# Reshaping a minibinder against the exonuclease VII small subunit

A tryptophan, set among leucines and glutamates on a helical surface, was the most distinctive residue of this binding site. It belonged to the target, the exodeoxyribonuclease 7 small subunit from Actinomycetota, which was paired with a 94-residue minibinder.

Target sequence: MKPISELGYEQARDELIEVVERLEHGGLDLDTSLKLWERGEQLAKRCEEHLAGARSRVEKALAANDEAED

Starting binder: MSFFEELFEAVEEKAEESGLSAEVKELFEEFPGDEGEPSMESFSEGAKALARRLFSKGLEEDAKRVLVASLSLRYLRVRSAEKAADILLRFLSQ

Here is the predicted structure of the unmutated complex.
């Protein structure tokens, strides 16, 4: 059980690439493929969390513009 | 953005190397393909359900391609967001 929550952006991105390559290589049964795929989904979410933080800082720096959406 | 439309296009691209069966195309028509899909869970459930159904029909290569295509799309979206964030952060660091 390696916690994905501890991965940095680049680590999560690199492992996501490896998951895709692993699935593309083949030779896995369906259950193994789905578990690997689910890990890939979690890695992608981890990447998105890192990028959302960067996006939040961008939005804050632009702050005068975007507070009107409510 | 509609992830489902992107998934279909990515599966077609992968299939050009090995052929995409009519069953795969038919199954894609059974899932709602809406522009600007709001839920990643709906996309993931669709890809998983399609892969399971393809596998049960003996179409193991197509099932694999669906799983590969779905993750490839997630990866491409991550890379696109990374580039956009980098550009915006550079503008804001002036």
């Amino acid at each position: 059980m390696k916690p994905i929550s501890e991965l940095g952006y680049e680590q999560a991105r690199d492992e996501l690439i490896e998951v895709v390559e692993r699935l593309e290589h083949g030779g896995l049964d369906l259950d193994t493929s789905l578990k690997l795929w689910e890990r890939g989904e979690q890695l992608a979410k981890r990447c998105e969390e890192h990028l959302a933080g960067a996006r939040s800082r961008v939005e804050k720096a632009l702050a005068a513009n975007d507070e009107a959406e409510d | 953005m509609s992830f489902f439309e992107e998934l279909f296009e990515a599966v077609e691209e992968k299939a050009e190397e090995s052929g995409l069966s009519a069953e795969v195309k038919e199954l894609f028509e059974e899932f709602p393909g809406d522009e600007g899909e709001p839920s990643m869970e709906s996309f993931s459930e669709g890809a998983k359900a399609l892969a399971r159904r393809l596998f049960s029909k003996g179409l193991e290569e197509d099932a694999k391609r669906v799983l590969v295509a779905s993750l490839s799309l997630r990866y491409l979206r991550v890379r696109s967001a990374e580039k956009a964030a980098d550009i915006l952060l550079r503008f804001l660091s002036q």

All structures and binding outcomes here were computed, and none was confirmed by measurement.

At the start, binder helix 4 lay along the target, and helix 3 joined it around the target's Trp37. Each candidate made changes to the running best binder, and only a predicted improvement was carried forward.

## Helix 4 and the flanking helices

Predicted binding to the target under S72L+V78I was improved. In helix 4, Val78 had touched the target's Tyr9 and Cys47, and the larger isoleucine also reached Ala44, Glu48 and Leu51. Position 72 only grazed the target's Val20 before and after. Better filling at 78 was a plausible cause, although the changes came together and the binder shifted. Both were kept.

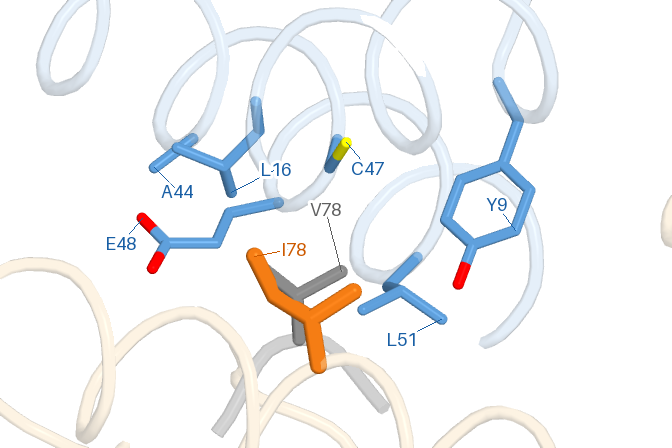
V78I is shown with the old side chain gray, the new one orange, and target residues including Tyr9, Cys47 and Leu51 blue. Only one of the repeated predictions is pictured each time, with dashes for its possible hydrogen bonds; the text goes by what most predictions agree on, which may be fewer bonds.

With F8R+D34Q in place, the modelled target was engaged worse than by the running best. Phe8 in helix 1 had brushed the target's Val58, and Asp34, in a binder loop, the target's Ala52. Neither replacement held a contact, but such faint losses explained little.

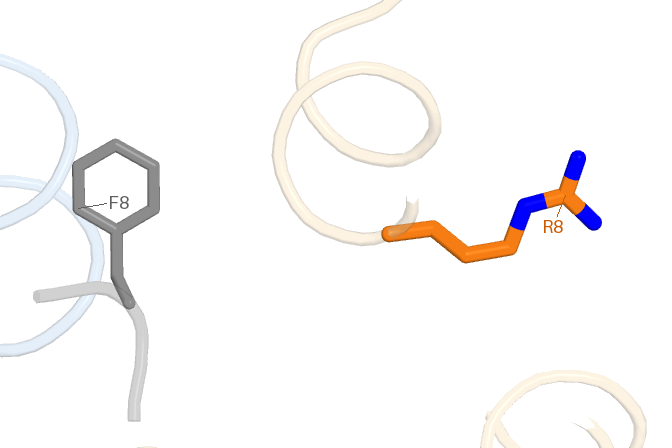
F8R is shown with the old binder laid onto the new pose and no target residue near enough to draw.

The S21R+L67K substitutions sharply reduced predicted affinity, and the binder could no longer be placed reliably. Ser21 in helix 2 had only skimmed the target's Leu62, whereas Leu67 in helix 4 had nestled against the target's Ser33, Leu34 and Trp37. Burying a charge in that largely nonpolar patch seemed the likelier problem, since it means giving up water.

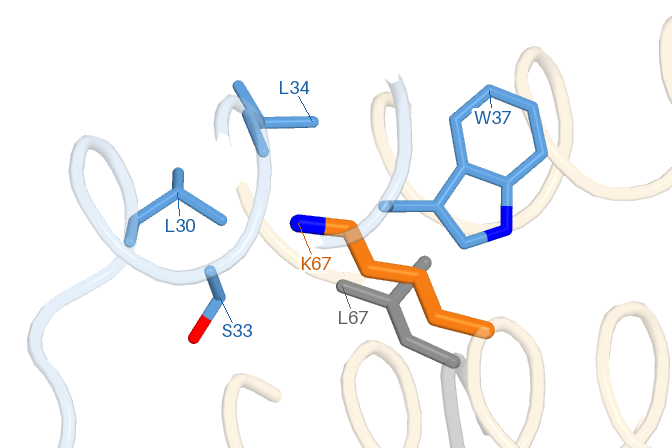
L67K is shown beside the target's Leu30, Ser33, Leu34 and Trp37.

Engineered into the running best, F8V+R74L loosened computed binding. Arg74 in helix 4 had formed salt bridges with the target's Glu41 and Glu48, and leucine retained only the packing against Ala44. Binder position 8 lost its light touch on the target's Val58. New packing by the binder's Met40 and Ser44 apparently could not replace the charge pairs.

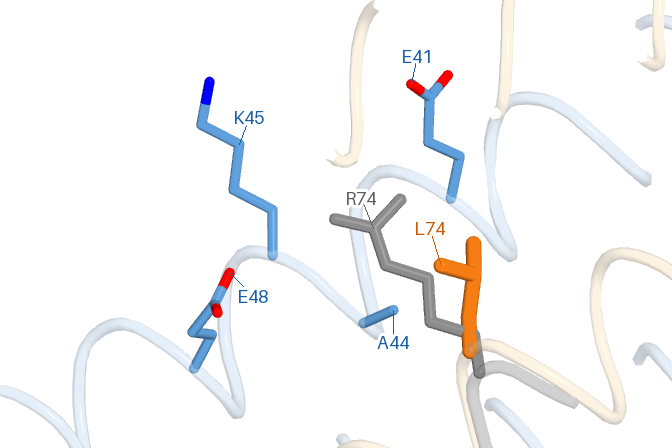
R74L is shown with the target's Glu41, Ala44, Lys45 and Glu48.

## Around the target's Trp37 and Leu30

Under K48R+F55I, binding was predicted to improve, and both helix 3 changes were kept. Like the lysine, Arg48 lay against the target's Trp37 and paired with Glu38, while Ile55 took over the contact with the target's Leu30. Arginine's flat charged group may have suited the tryptophan ring better. The binder's Glu60 and Lys64 also settled against Leu30, so the gain could have come from either change.

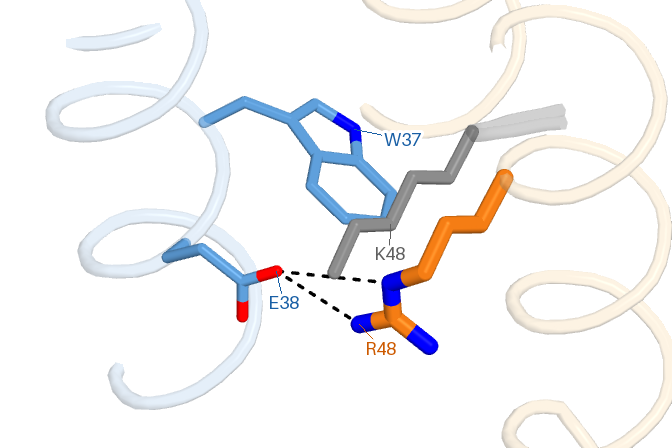
K48R is shown beside the target's Trp37 and Glu38.

With M1S+E60D in place, the target was predicted to be engaged better than by the running best. The binder's first residue made no lasting contact in either form, and the shorter Asp60 in helix 4 met the target's Leu30 as glutamate had. The binder's Phe31 gained packing against the target's Leu51, but the contacts offered no clear explanation. This candidate became the running best.

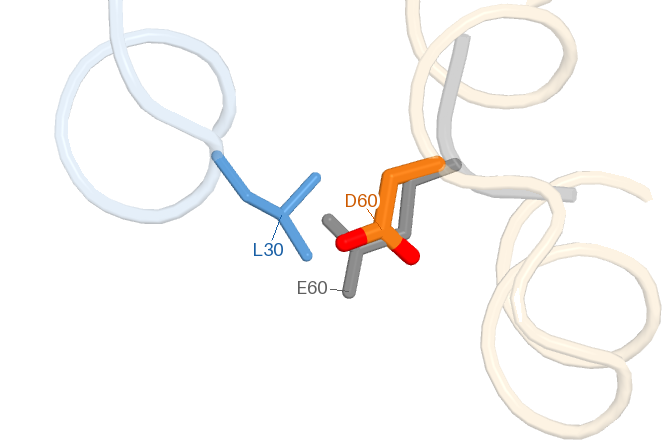
E60D is shown next to the target's Leu30.

## The central face of helix 4

The Y75E+R79M substitutions greatly reduced expected affinity. Tyr75 had covered the target's Leu16 and Ile17, and glutamate put a charge against these and Val20, probably at considerable cost. Met79 removed a positive charge from beside the target's Arg13 and reached Ile17, but any benefit was outweighed. The binder's Val11, Ala15 and Phe31 also lost contacts.

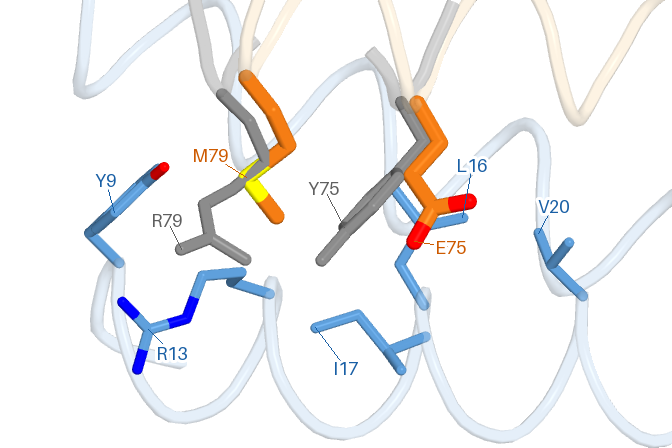
Y75E+R79M is shown with the target's Tyr9, Arg13, Leu16, Ile17 and Val20.

Introduced into the running best, R48Q+L71F loosened modelled binding severely. Gln48 stayed on the target's Trp37 but lacked the salt bridge to Glu38. Leu71 had fitted among the target's Leu16, Val20, Trp37, Gly40 and Glu41; phenylalanine left Glu41 and reached Val19 and Leu23 as the binder shifted. The ring may have been too bulky for a space that leucine already filled.

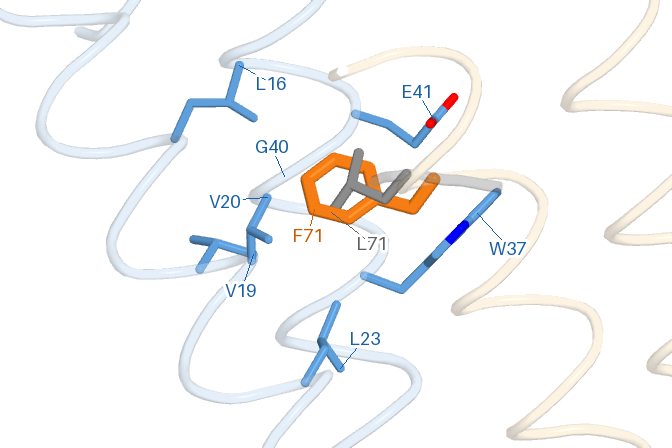
L71F is shown among target residues including Leu16, Val19, Val20, Leu23 and Trp37.

Predicted binding under R48Y+R74D was impaired. Tyr48 still rested on the target's Trp37 but could not form a salt bridge with Glu38. Asp74 gave up the bridges to the target's Glu41 and Glu48 and set a negative charge near the former. The binder moved, and the result suggested that this acidic stretch preferred positive partners.

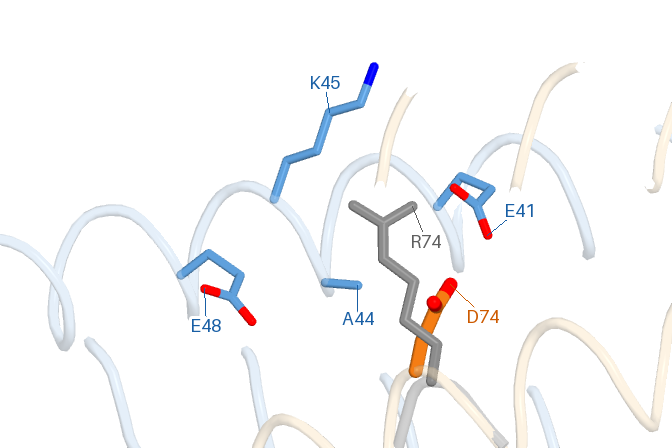
R74D is shown facing the target's Glu41, Ala44, Lys45 and Glu48.

## The rim of the interface

With F4A+L72F in place, the modelled target was engaged about as well as by the running best, which was retained. Alanine in helix 1 lost Phe4's packing against the target's Tyr9, Leu51 and Ala54, while Phe72 reached the target's Ile17 as well as Val20. In the shifted complex, loss and gain may have cancelled, or neither mattered much.

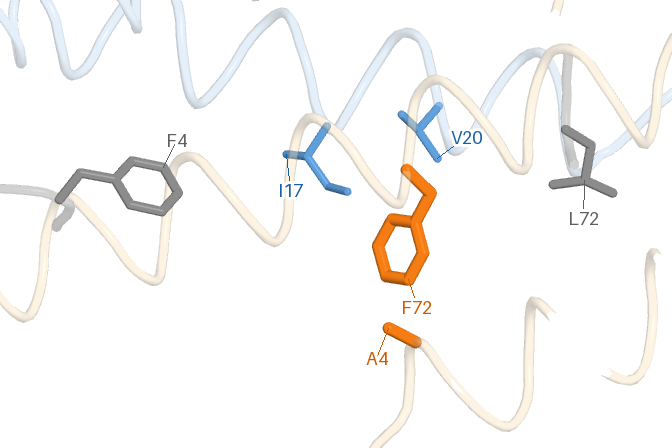
F4A+L72F is shown with the target's Ile17 and Val20, the old binder laid onto the new pose.

The P32V+K64S substitutions strongly reduced computed affinity. Pro32, in a binder loop, had leaned on the target's Glu48 and Leu51. Lys64 in helix 4 had hydrogen-bonded to the backbone of the target's Leu28 and lain along Leu30 and Ser33. Neither replacement kept a contact and the binder shifted, perhaps because separate footholds were lost at once.

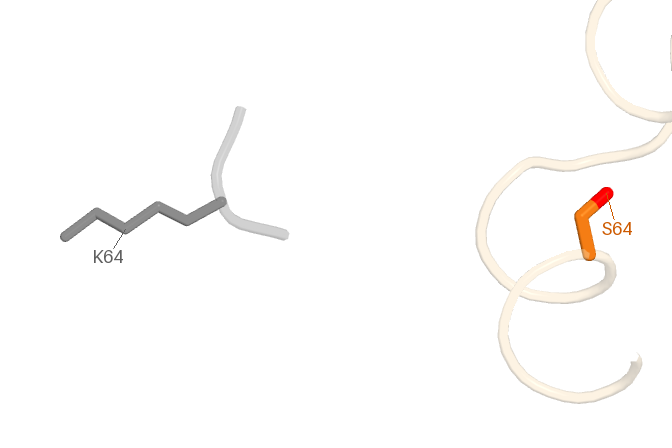
K64S is shown with the old binder laid onto the new pose and no target residue within drawing range.

Built into the running best, E41K+R79N loosened predicted binding greatly. The binder's Glu41 in helix 3 had sat near the target's Glu48, and the binder's Arg79 against the target's Arg13. Both like-charge pairings disappeared, yet neither new residue held the target, and the binder moved. Lost packing at 79 may have contributed, but the contacts did not explain so large a drop.

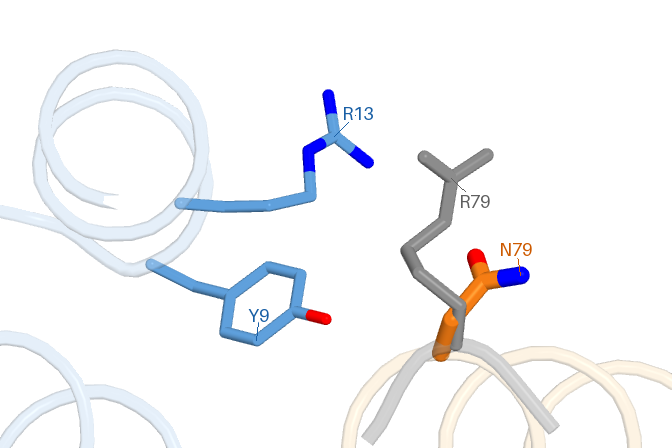
R79N is shown near the target's Tyr9 and Arg13.

## Polar contacts at the target's Trp37 and loop

Binding under R48V+S70G was predicted to be impaired. Val48 touched the target's Trp37 without pairing with Glu38, and glycine removed the hydrogen bond between the binder's Ser70 and Trp37. Either loss could have mattered, as could glycine's tendency to destabilize a helix, here helix 4.

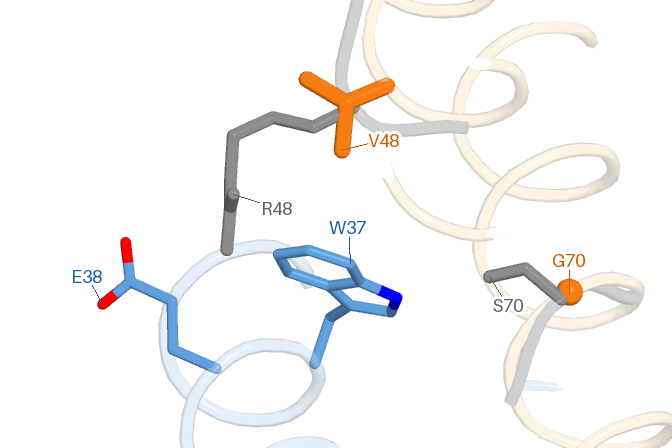
R48V+S70G is shown with the target's Trp37 and Glu38.

With R48K+K64L in place, the target was engaged worse than by the running best, according to the prediction. Lys48 stayed on the target's Trp37 but, unlike in the starting binder, did not bridge to Glu38. Leu64 kept the packing against the target's Leu30 and Ser33, but its side chain could not hydrogen-bond to Leu28. The binder's Ser70 also lost its bond to Trp37, suggesting that packing alone served this region less well.

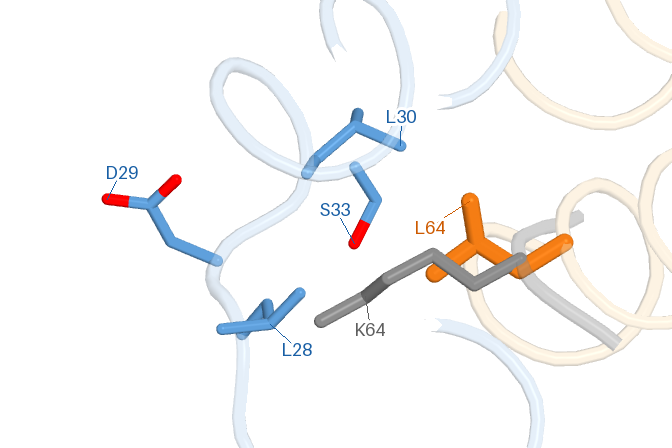
K64L is shown beside the target's Leu28, Asp29, Leu30 and Ser33.

## Along the target's Arg13 to Glu24

The L72I+R79M substitutions reduced modelled affinity. Leu72 had rested on the target's Val20, which isoleucine only grazed. Met79 kept contact with the target's Arg13 without the like charge, but the binder's Val11, Ala15 and Phe31 lost contacts, as in the earlier candidate with R79M. Neither change was tested alone.

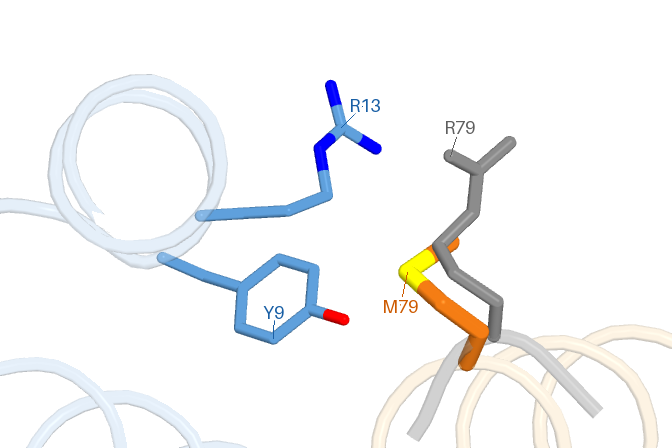
R79M is shown with the target's Tyr9 and Arg13.

Engineered into the running best, F8R+V68T roughly preserved predicted binding and was not adopted. Arg8 lost the contact that Phe8 by then made with the target's Arg57. In helix 4, threonine kept valine's packing against the target's Leu23 and Glu24 despite a shift of the binder, probably because the two side chains are similar in shape.

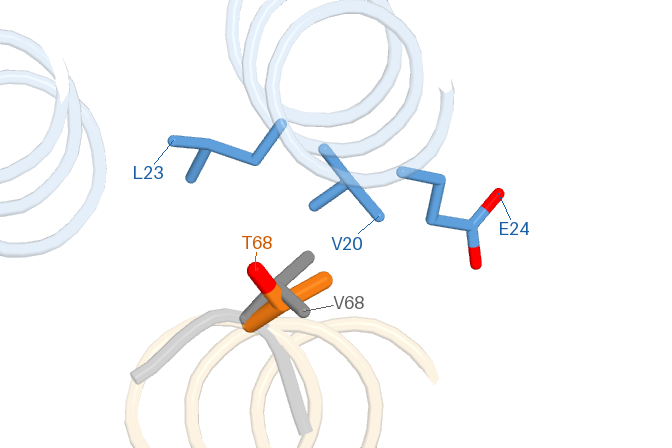
V68T is shown beside the target's Val20, Leu23 and Glu24.

## The whole interface

The best design carried M1S+K48R+F55I+E60D+S72L+V78I. It was predicted to bind far better than the start, and its interface was modelled with confidence.

Final binder: SSFFEELFEAVEEKAEESGLSAEVKELFEEFPGDEGEPSMESFSEGARALARRLISKGLDEDAKRVLVASLLLRYLRIRSAEKAADILLRFLSQ

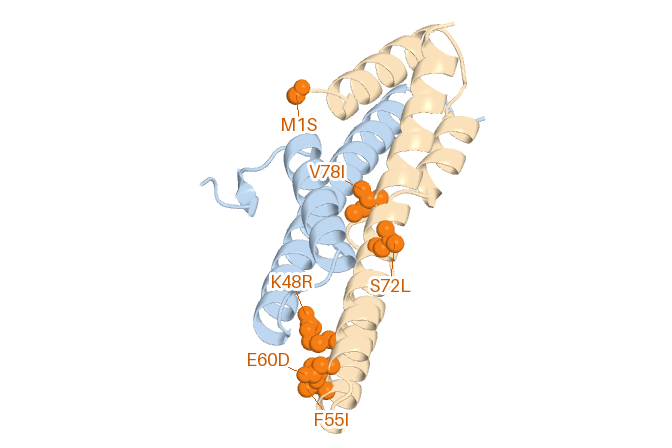
The final complex is shown with the target pale blue, the binder pale orange, and side chains that differ from the start as orange spheres.

The predictions favored a hydrophobic face on binder helix 4: Leu67 and Leu71 around the target's Trp37, Tyr75 over its Leu16 and Ile17, and Ile78 between its Tyr9 and Leu51. Alongside that face they favored positive side chains, with Arg48 meeting the target's Glu38 and Arg74 its Glu41 and Glu48. They also favored hydrogen bonds from Lys64 to the target's loop and between Ser70 and the tryptophan. Binder positions 4 and 68 appeared more tolerant.

Because changes came in pairs, the cautions remained inferences. The predictions argued against charge at binder positions 67 and 75, extra bulk at 71, and giving up the polar contacts at 48, 64, 70 and 74. They also favored leaving Arg79 in place despite its like-charged neighbor on the target, since every candidate that replaced it was predicted to bind worse.